The target is a bacterial protein containing a pyridoxamine 5'-phosphate oxidase N-terminal domain. Its site combines a small hydrophobic patch, a proline-rich loop and several charged side chains.

Target sequence: MQALNQEVIEAWENREGAIVLTTISPEGIPNAIYAGCVYLHENKQIVVADNYFNKTKQNIENGSKGSILFLTKERKSYQLKGTFSYHHQGPLYEEMKRINPPQHPGHAAVALHIEEVYKGAERLN

The starting design is a 65-residue minibinder that meets this site with its first and third helices.

Starting sequence: QSEEEQRLAKIQRKQLRRMFDEAKKSKKPKVREQGAKLEAEYLAMPDADHEALHSFIGRAWELLQ

A model of the two together, with the target as the first chain:
Amino acid sequence: MQALNQEVIEAWENREGAIVLTTISPEGIPNAIYAGCVYLHENKQIVVADNYFNKTKQNIENGSKGSILFLTKERKSYQLKGTFSYHHQGPLYEEMKRINPPQHPGHAAVALHIEEVYKGAERLN
Amino acid sequence: QSEEEQRLAKIQRKQLRRMFDEAKKSKKPKVREQGAKLEAEYLAMPDADHEALHSFIGRAWELLQ
Repeated sequence: MQALNQEVIEAWENREGAIVLTTISPEGIPNAIYAGCVYLHENKQIVVADNYFNKTKQNIENGSKGSILFLTKERKSYQLKGTFSYHHQGPLYEEMKRINPPQHPGHAAVALHIEEVYKGAERLN
Repeated sequence: QSEEEQRLAKIQRKQLRRMFDEAKKSKKPKVREQGAKLEAEYLAMPDADHEALHSFIGRAWELLQ
């Protein structure tokens, strides 16, 4: 797993609003959710807290690939595509619990292992 | 303290900055006012530990609901 390019790291830090997390069912039906409890782990992967996942969790458990879509403050669109891992314990889970609002259940930490990076239609890697 | 704790605190402070910025942009005057007050408390604690930072995250989240 490679570290993100500096441009993408800066775009991530300059994001505005919630991100959109997209997964796909085995039947090919997409599910998209807004997520606000997210962070970049070691400049390599995005971690999202599973507070209230439903279909998203089912899709991930069924081996879905997916994406994270975000906008910067300058309204530039970035999309990160890849595979997921789901963590009920361990370092990513414990890290998520420190960042997730304490009012949220924090059932698990979901990591997107980034394979492709896009700025609009342009692939950056 | 440790490199890991310093890294986690940095992420917590980045999250808080986002939450305070969101409160400033709120169309609800109470949210803007309470967000400014909470941010002032936060800035008065430059050496807050991870528990205090996490508490601020919870308070900011509650405000933004």

All structures and outcomes here come from computation, and none has been measured. Each design mutates the binder and is compared with the baseline, the best design so far.

## Design 1

Q: In binder helix 1, Arg7 forms a salt bridge with target Glu95, and Gln15 grazes target Gly36 and Val38. After Arg7Tyr+Gln15Ala, does predicted binding go down?

A: No, it stays about level, and the baseline is unchanged. Tyr7 hydrogen-bonds to the backbone of target Glu42, perhaps offsetting the lost bridge. Ala15 makes no lasting contact.

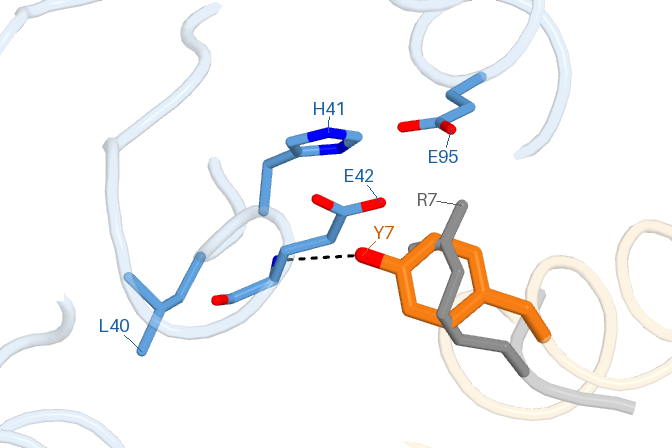
Arg7Tyr near target Leu40, His41, Glu42 and Glu95, with the old side chain gray, the new one orange and target residues blue. Here and below, any dashes link polar atoms that lie close in one sampled model; a bond that most other predictions lack is treated as absent in the text.

## Design 2

Q: Lys25, in helix 1, forms a salt bridge with target Glu16. Is Lys25Arg predicted to strengthen or weaken binding?

A: Neither; predicted binding is about the same, so Lys25 stays. Arginine keeps the bridge and packs against Glu16, but its charge lies near target Lys73, which may cancel any gain.

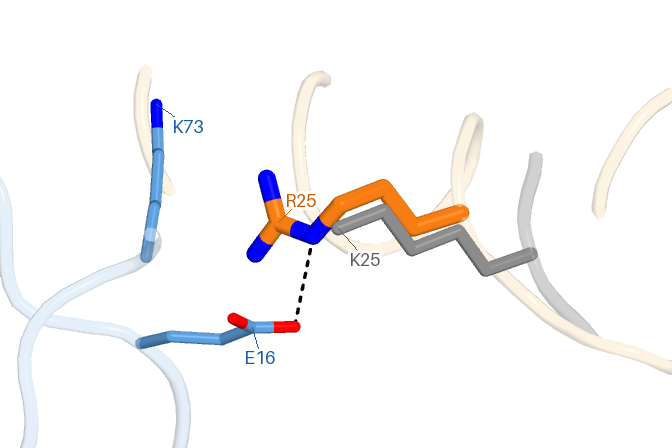
Lys25Arg with target Glu16 and Lys73.

## Design 3

Q: Arg18, in helix 1, hydrogen-bonds to the backbone of target Glu13 and rests against target Arg15 despite their like charges. Would you expect Arg18Asn to destabilise the complex?

A: No, stability likely stays about the same, and the baseline stands. Asn18 only brushes Arg15, while binder Lys14 trades its salt bridge with Glu13 for a bond to that residue's backbone. Reduced repulsion may balance the lost packing.

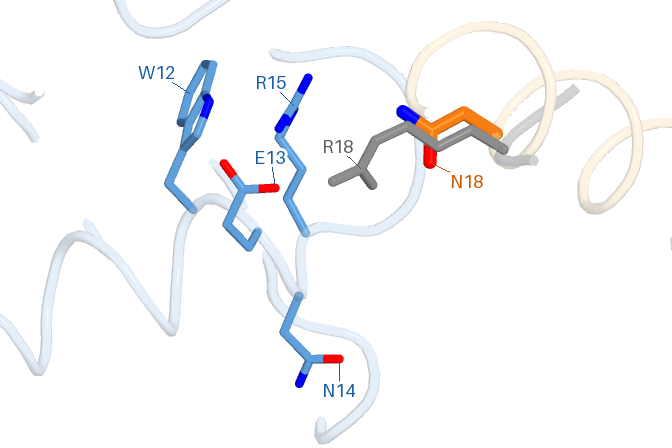
Arg18Asn with target Trp12, Glu13, Asn14 and Arg15.

## Design 4

Q: His54, in helix 3, hydrogen-bonds to the target backbone at Lys97, Arg98 and Asn100 and packs against Arg98 and Pro102. Binder Arg18 meets target Glu13 and Arg15. Is Arg18His+His54Tyr harmful or helpful?

A: Harmful, the prediction suggests, so it is dropped. No reliable bound arrangement emerges. Tyrosine may be too large to reproduce histidine's hydrogen bonds, though either mutation could be responsible.

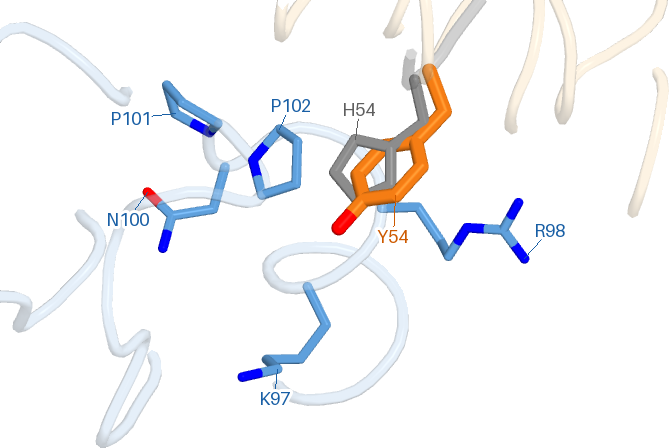
His54Tyr with target Lys97, Arg98, Asn100, Pro101 and Pro102.

## Design 5

Q: Binder Gln15 skims target Gly36 and Val38, and Arg18 bonds to the backbone of target Glu13. Evaluate Gln15Leu+Arg18Leu: better binder, worse binder, or equivalent?

A: A far worse binder by prediction, and it is discarded. Its position on the target is uncertain. Two leucines may suit this partly polar surface poorly, since their side chains cannot hydrogen-bond.

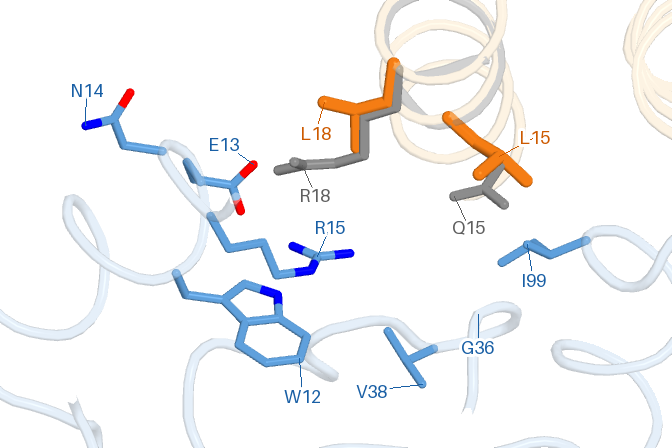
Gln15Leu+Arg18Leu laid onto the baseline's pose, near target Glu13, Arg15, Gly36 and Val38.

## Design 6

Q: Glu4, early in helix 1, sits close to target Glu95. Would you classify Glu4Ala as affinity-enhancing, affinity-reducing, or neutral?

A: It is predicted to be strongly affinity-enhancing and becomes the baseline. Ala4 has no steady partner, and binder Glu5 loses its salt bridge with target Arg98. The gain probably comes from removing repulsion between two negative charges.

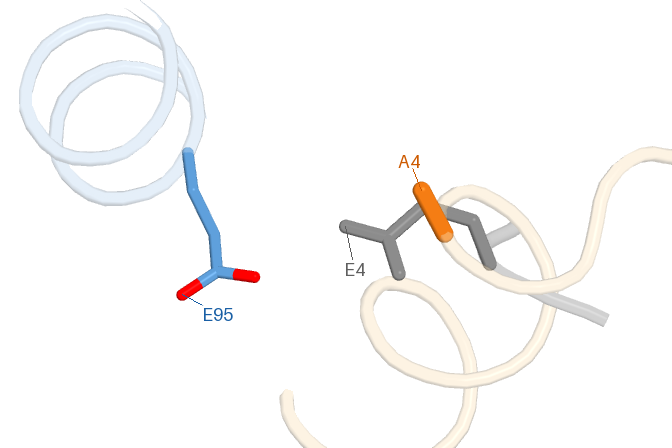
Glu4Ala beside target Glu95.

## Design 7

Q: In helix 1, Gln12 hydrogen-bonds to the backbone of target Arg98, and Arg17 lightly touches target Glu13. Does predicted binding fall after Gln12Val+Arg17Met?

A: Yes, it falls steeply, and the baseline holds. The binder cannot be placed with confidence. Valine cannot supply glutamine's hydrogen bond and is less suited to a helix, which may matter, but neither mutation is tested alone.

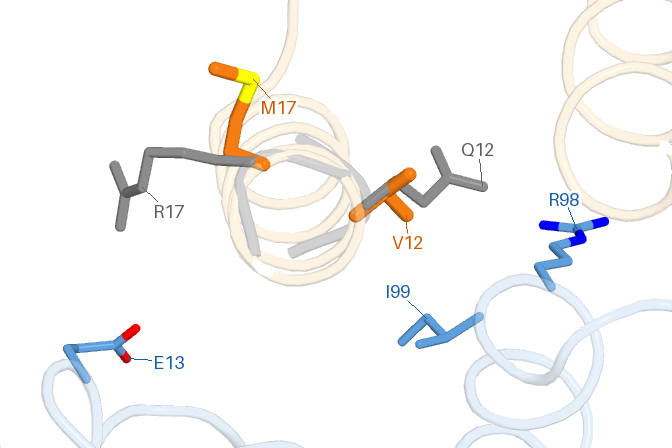
Gln12Val+Arg17Met overlaid on the baseline's pose, with target Glu13, Arg98 and Ile99.

## Design 8

Q: Glu62, in helix 3, hydrogen-bonds to target Gln103. Should Glu62Thr strengthen or weaken predicted binding?

A: Neither; it changes little, and Glu62 stays. Threonine also bonds to Gln103, suggesting that this contact does not need a charge.

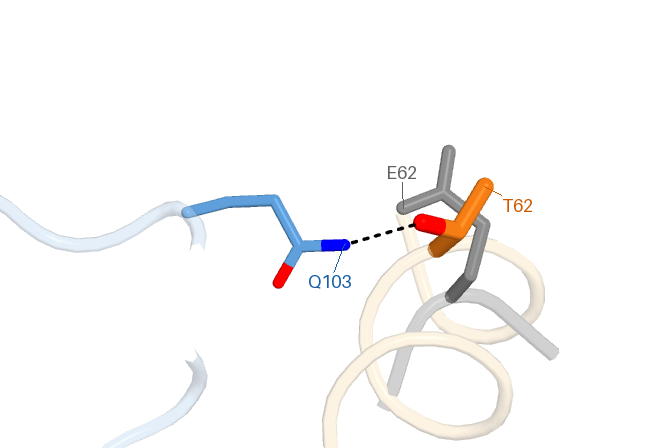
Glu62Thr beside target Gln103.

## Design 9

Q: Leu8, in helix 1, lies against target Arg98 and Ile99. Trp61, in helix 3, covers target Pro101, Gln103 and His104 and hydrogen-bonds to the last. Would you expect Leu8Asp+Trp61Thr to destabilise the complex?

A: Yes, the complex is likely much less stable, and both mutations are dropped. No dependable pose is found. Aspartate puts a charge where leucine packed, and threonine is probably too small to cover the loop.

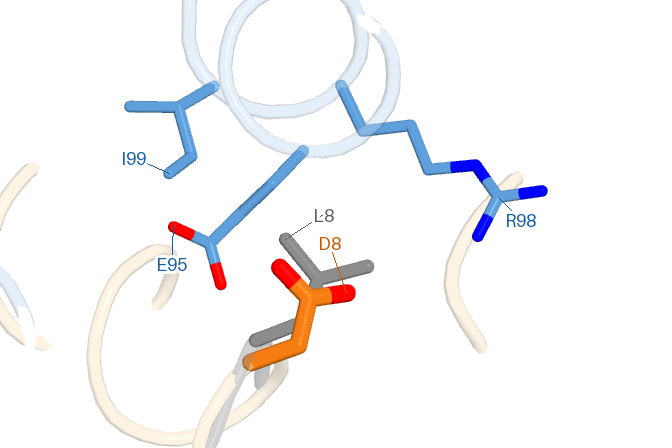
Leu8Asp laid onto the baseline's pose, with target Glu95, Arg98 and Ile99.

## Design 10

Q: Binder Leu8 contacts target Arg98 and Ile99, while Gln15 just reaches target Val38. Is Leu8Lys+Gln15Phe harmful or helpful?

A: Very harmful in the prediction, so the baseline remains. The new contacts are too uncertain to read. A charge beside Ile99, a bulky ring at position 15, or both may spoil the fit.

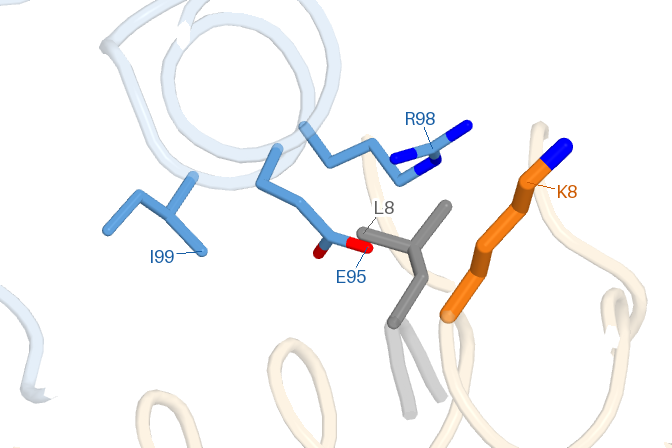
Leu8Lys with target Glu95, Arg98 and Ile99.

## Design 11

Q: Ile11, in helix 1, nestles against target Tyr39 and Ile99. Does Ile11Phe give a better, worse or equivalent binder?

A: A far worse predicted binder, so Ile11 stays. No convincing bound structure appears. Both side chains are hydrophobic, so shape is the likely problem: the rigid ring may not fit where isoleucine does.

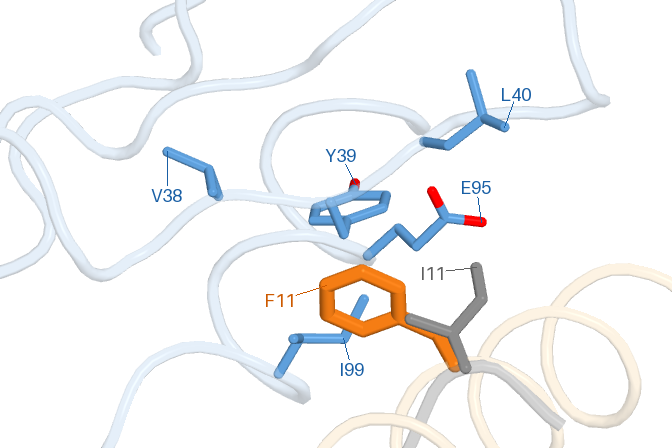
Ile11Phe overlaid on the baseline's pose, with target Val38, Tyr39, Leu40, Glu95 and Ile99.

## Design 12

Q: In helix 1 of this baseline, Arg7 forms a salt bridge with target Glu42, and Lys14 packs and pairs its charge with target Glu13. Is Arg7Lys+Lys14Tyr affinity-enhancing, affinity-reducing, or neutral?

A: It is computed to be strongly affinity-reducing and is not kept. Lys7 preserves its bridge. Tyr14 bonds to the target backbone at Trp12 and Glu13 and packs against Glu13 and Arg15, while binder Asp21 gains a bridge to target Lys73. Losing Lys14's charge may matter, but these contacts do not explain so large a drop.

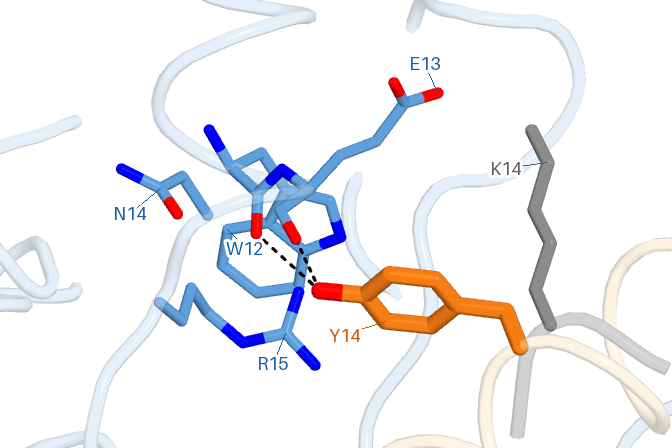
Lys14Tyr with target Trp12, Glu13, Asn14 and Arg15.

## Design 13

Q: Binder Arg7 pairs with target Glu42. After Arg7Pro, does modelled binding go down?

A: Yes, by a large margin, and Arg7 stays. The bound arrangement is unresolved. Proline cannot form the salt bridge and, lacking a backbone amide hydrogen, probably disrupts helix 1.

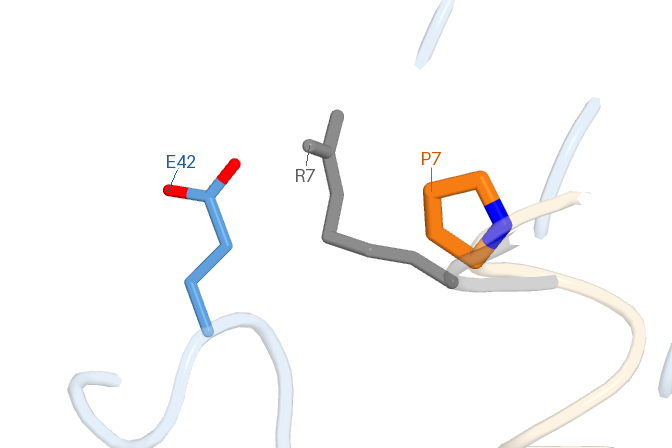
Arg7Pro laid onto the baseline's pose, beside target Glu42.

## Design 14

Q: Binder Lys14 bridges to target Glu13, while Arg18 lies against target Arg15 and now bonds to its backbone. Is Lys14Glu+Arg18Glu predicted to strengthen or weaken binding?

A: It is predicted to weaken binding greatly and is set aside. No trustworthy pose results. Although glutamate might attract Arg15, two new negative charges are plausibly repelled by target Glu13 and Glu16.

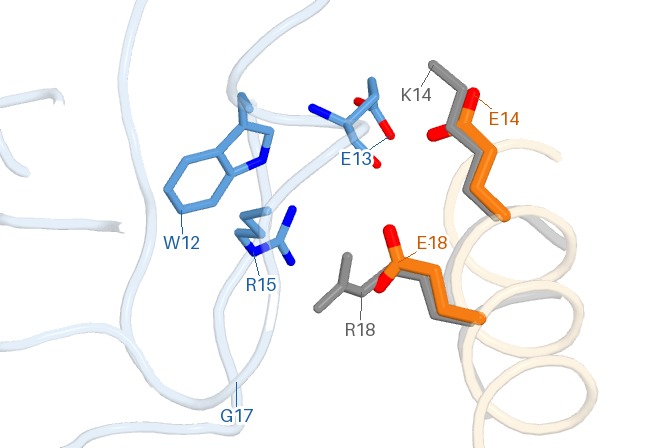
Lys14Glu+Arg18Glu overlaid on the baseline's pose, with target Trp12, Glu13, Arg15 and Gly17.

## Design 15

Q: In helix 1, Glu5 has no lasting target contact, and Leu8 packs against target Arg98 and Ile99. Would you expect Glu5Asp+Leu8Val to destabilise the complex?

A: No, it is likely stabilised, and this design becomes the baseline. Asp5 forms a salt bridge with Arg98, and Val8 still packs against that arginine. Binder His50 gains a hydrogen bond to it too, and binder Asp21 bridges to target Lys73. The shorter side chains may let the binder settle around Arg98, though neither can be credited alone.

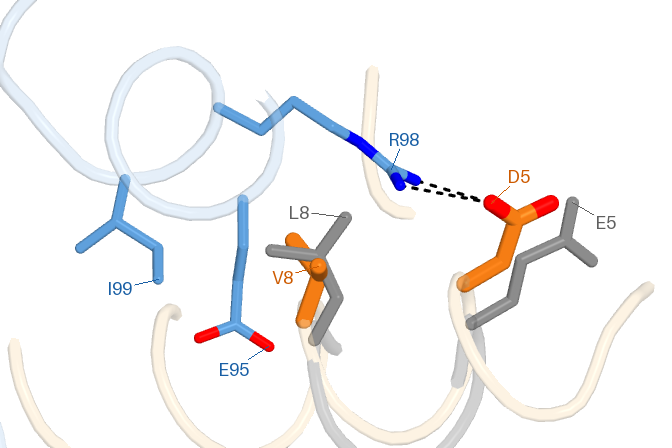
Glu5Asp+Leu8Val with target Glu95, Arg98 and Ile99.

## Design 16

Q: Binder Val8 rests against target Arg98. Is Val8Asp harmful or helpful?

A: Very harmful, according to the prediction, so Val8 stays. The binder has no well-defined placement. Aspartate may be costly to bury and repelled by target Glu95. This single mutation suggests that position 8 needs nonpolar packing, consistent with both earlier designs that put a charge there.

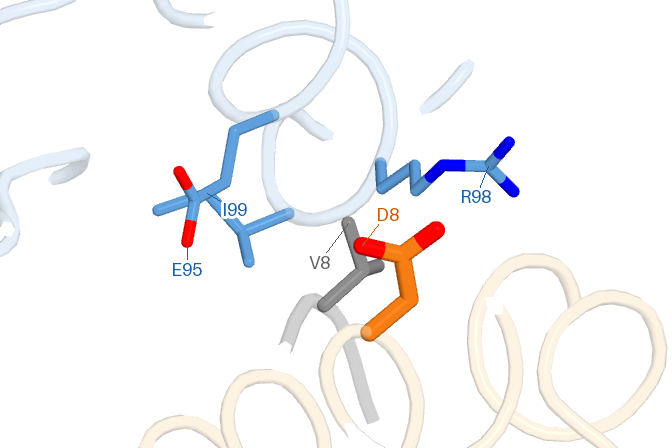
Val8Asp with target Glu95, Arg98 and Ile99.

## Design 17

Q: Binder Ala4 now grazes target Arg98. Evaluate Ala4Met: better binder, worse binder, or equivalent?

A: A worse binder as modelled, so Ala4 stays. Methionine makes similarly slight contact with Arg98, and the contacts do not explain the loss.

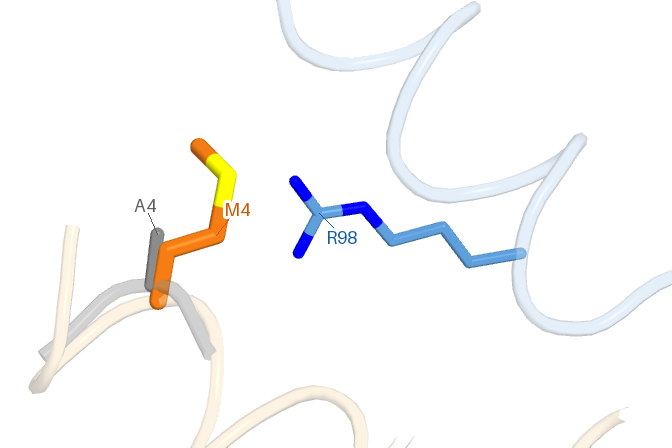
Ala4Met beside target Arg98.

## Design 18

Q: Binder Lys14 forms a salt bridge with target Glu13, and Glu62 hydrogen-bonds to target Gln103. Would you classify Lys14Phe+Glu62Arg as affinity-enhancing, affinity-reducing, or neutral?

A: It is predicted to be affinity-reducing, and the baseline stands. Phe14 packs against Glu13 without a salt bridge, and Arg62 hardly reaches Gln103. Either lost polar interaction could account for the decline.

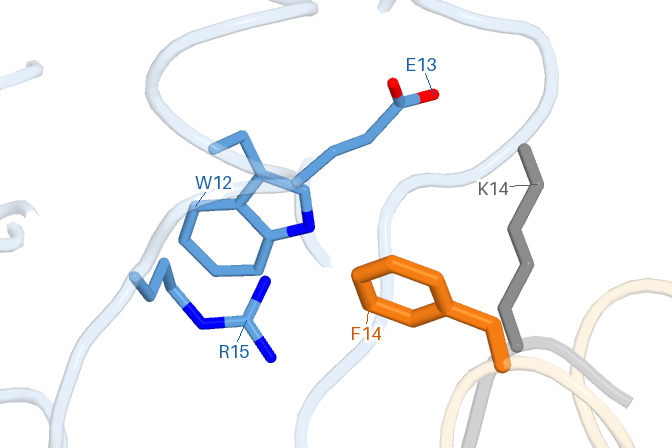
Lys14Phe with target Trp12, Glu13 and Arg15.

## Design 19

Q: Binder Asp5 bridges to target Arg98, while Arg18 packs against target Arg15 and bonds to its backbone. Does predicted binding drop after Asp5Asn+Arg18Glu?

A: Yes, sharply, and neither mutation is kept. Asn5 hydrogen-bonds to Arg98, and Glu18 has no steady partner. Binder Val8 gains packing with target Glu95, and Lys14 bonds to the backbone of target Glu13 but nears the like charge of Arg15. Binder Asp21 and Lys25 lose their salt bridges, and His50 its hydrogen bond, suggesting an unfavorable shift across the interface.

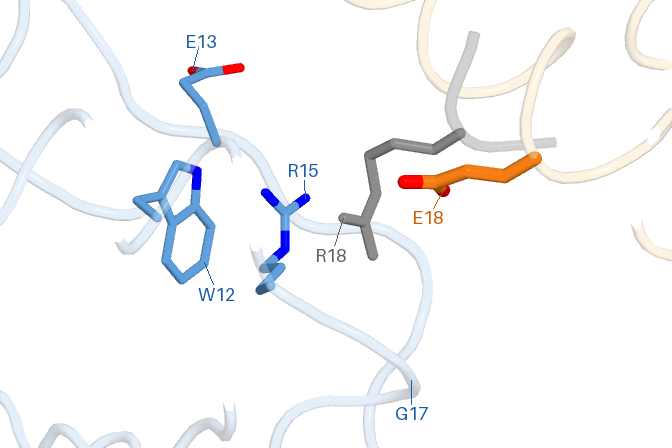
Arg18Glu with target Trp12, Glu13, Arg15 and Gly17.

## What the target wants

The best is design 15, which carries Glu4Ala+Glu5Asp+Leu8Val and is predicted to bind far better than the start, with a confidently modelled interface.

Final sequence: QSEADQRVAKIQRKQLRRMFDEAKKSKKPKVREQGAKLEAEYLAMPDADHEALHSFIGRAWELLQ

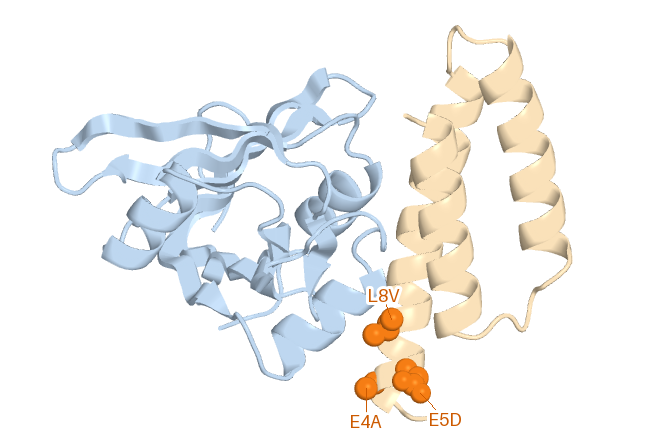
The final complex, with the target pale blue, the binder pale orange and the side chains of Glu4Ala+Glu5Asp+Leu8Val as orange spheres.

The predictions favor a binder that surrounds target Arg98, using a short acid at position 5, a compact nonpolar residue at 8, and hydrogen bonds from Gln12, His50 and His54. Binder Ile11 fits against target Tyr39 and Ile99, and at position 4 alanine fares better than glutamate or methionine.

In helix 3, binder His54, Ile57, Gly58 and Trp61 hold the target loop from Asn100 to His104, though their individual contributions are untested. Binder Lys14, Asp21 and Lys25 complement the charges of target Glu13, Lys73 and Glu16, respectively. Some polar substitutions appear tolerated: asparagine at 18, arginine at 25 and threonine at 62.

The predictions disfavor glutamate at binder position 4, aspartate at 8, phenylalanine at 11 and proline at 7. With less certainty, because the mutations come in pairs, they also argue against lysine at 8, glutamate at 18, large hydrophobic residues at 15, and replacing Gln12, Lys14, His54 or Trp61.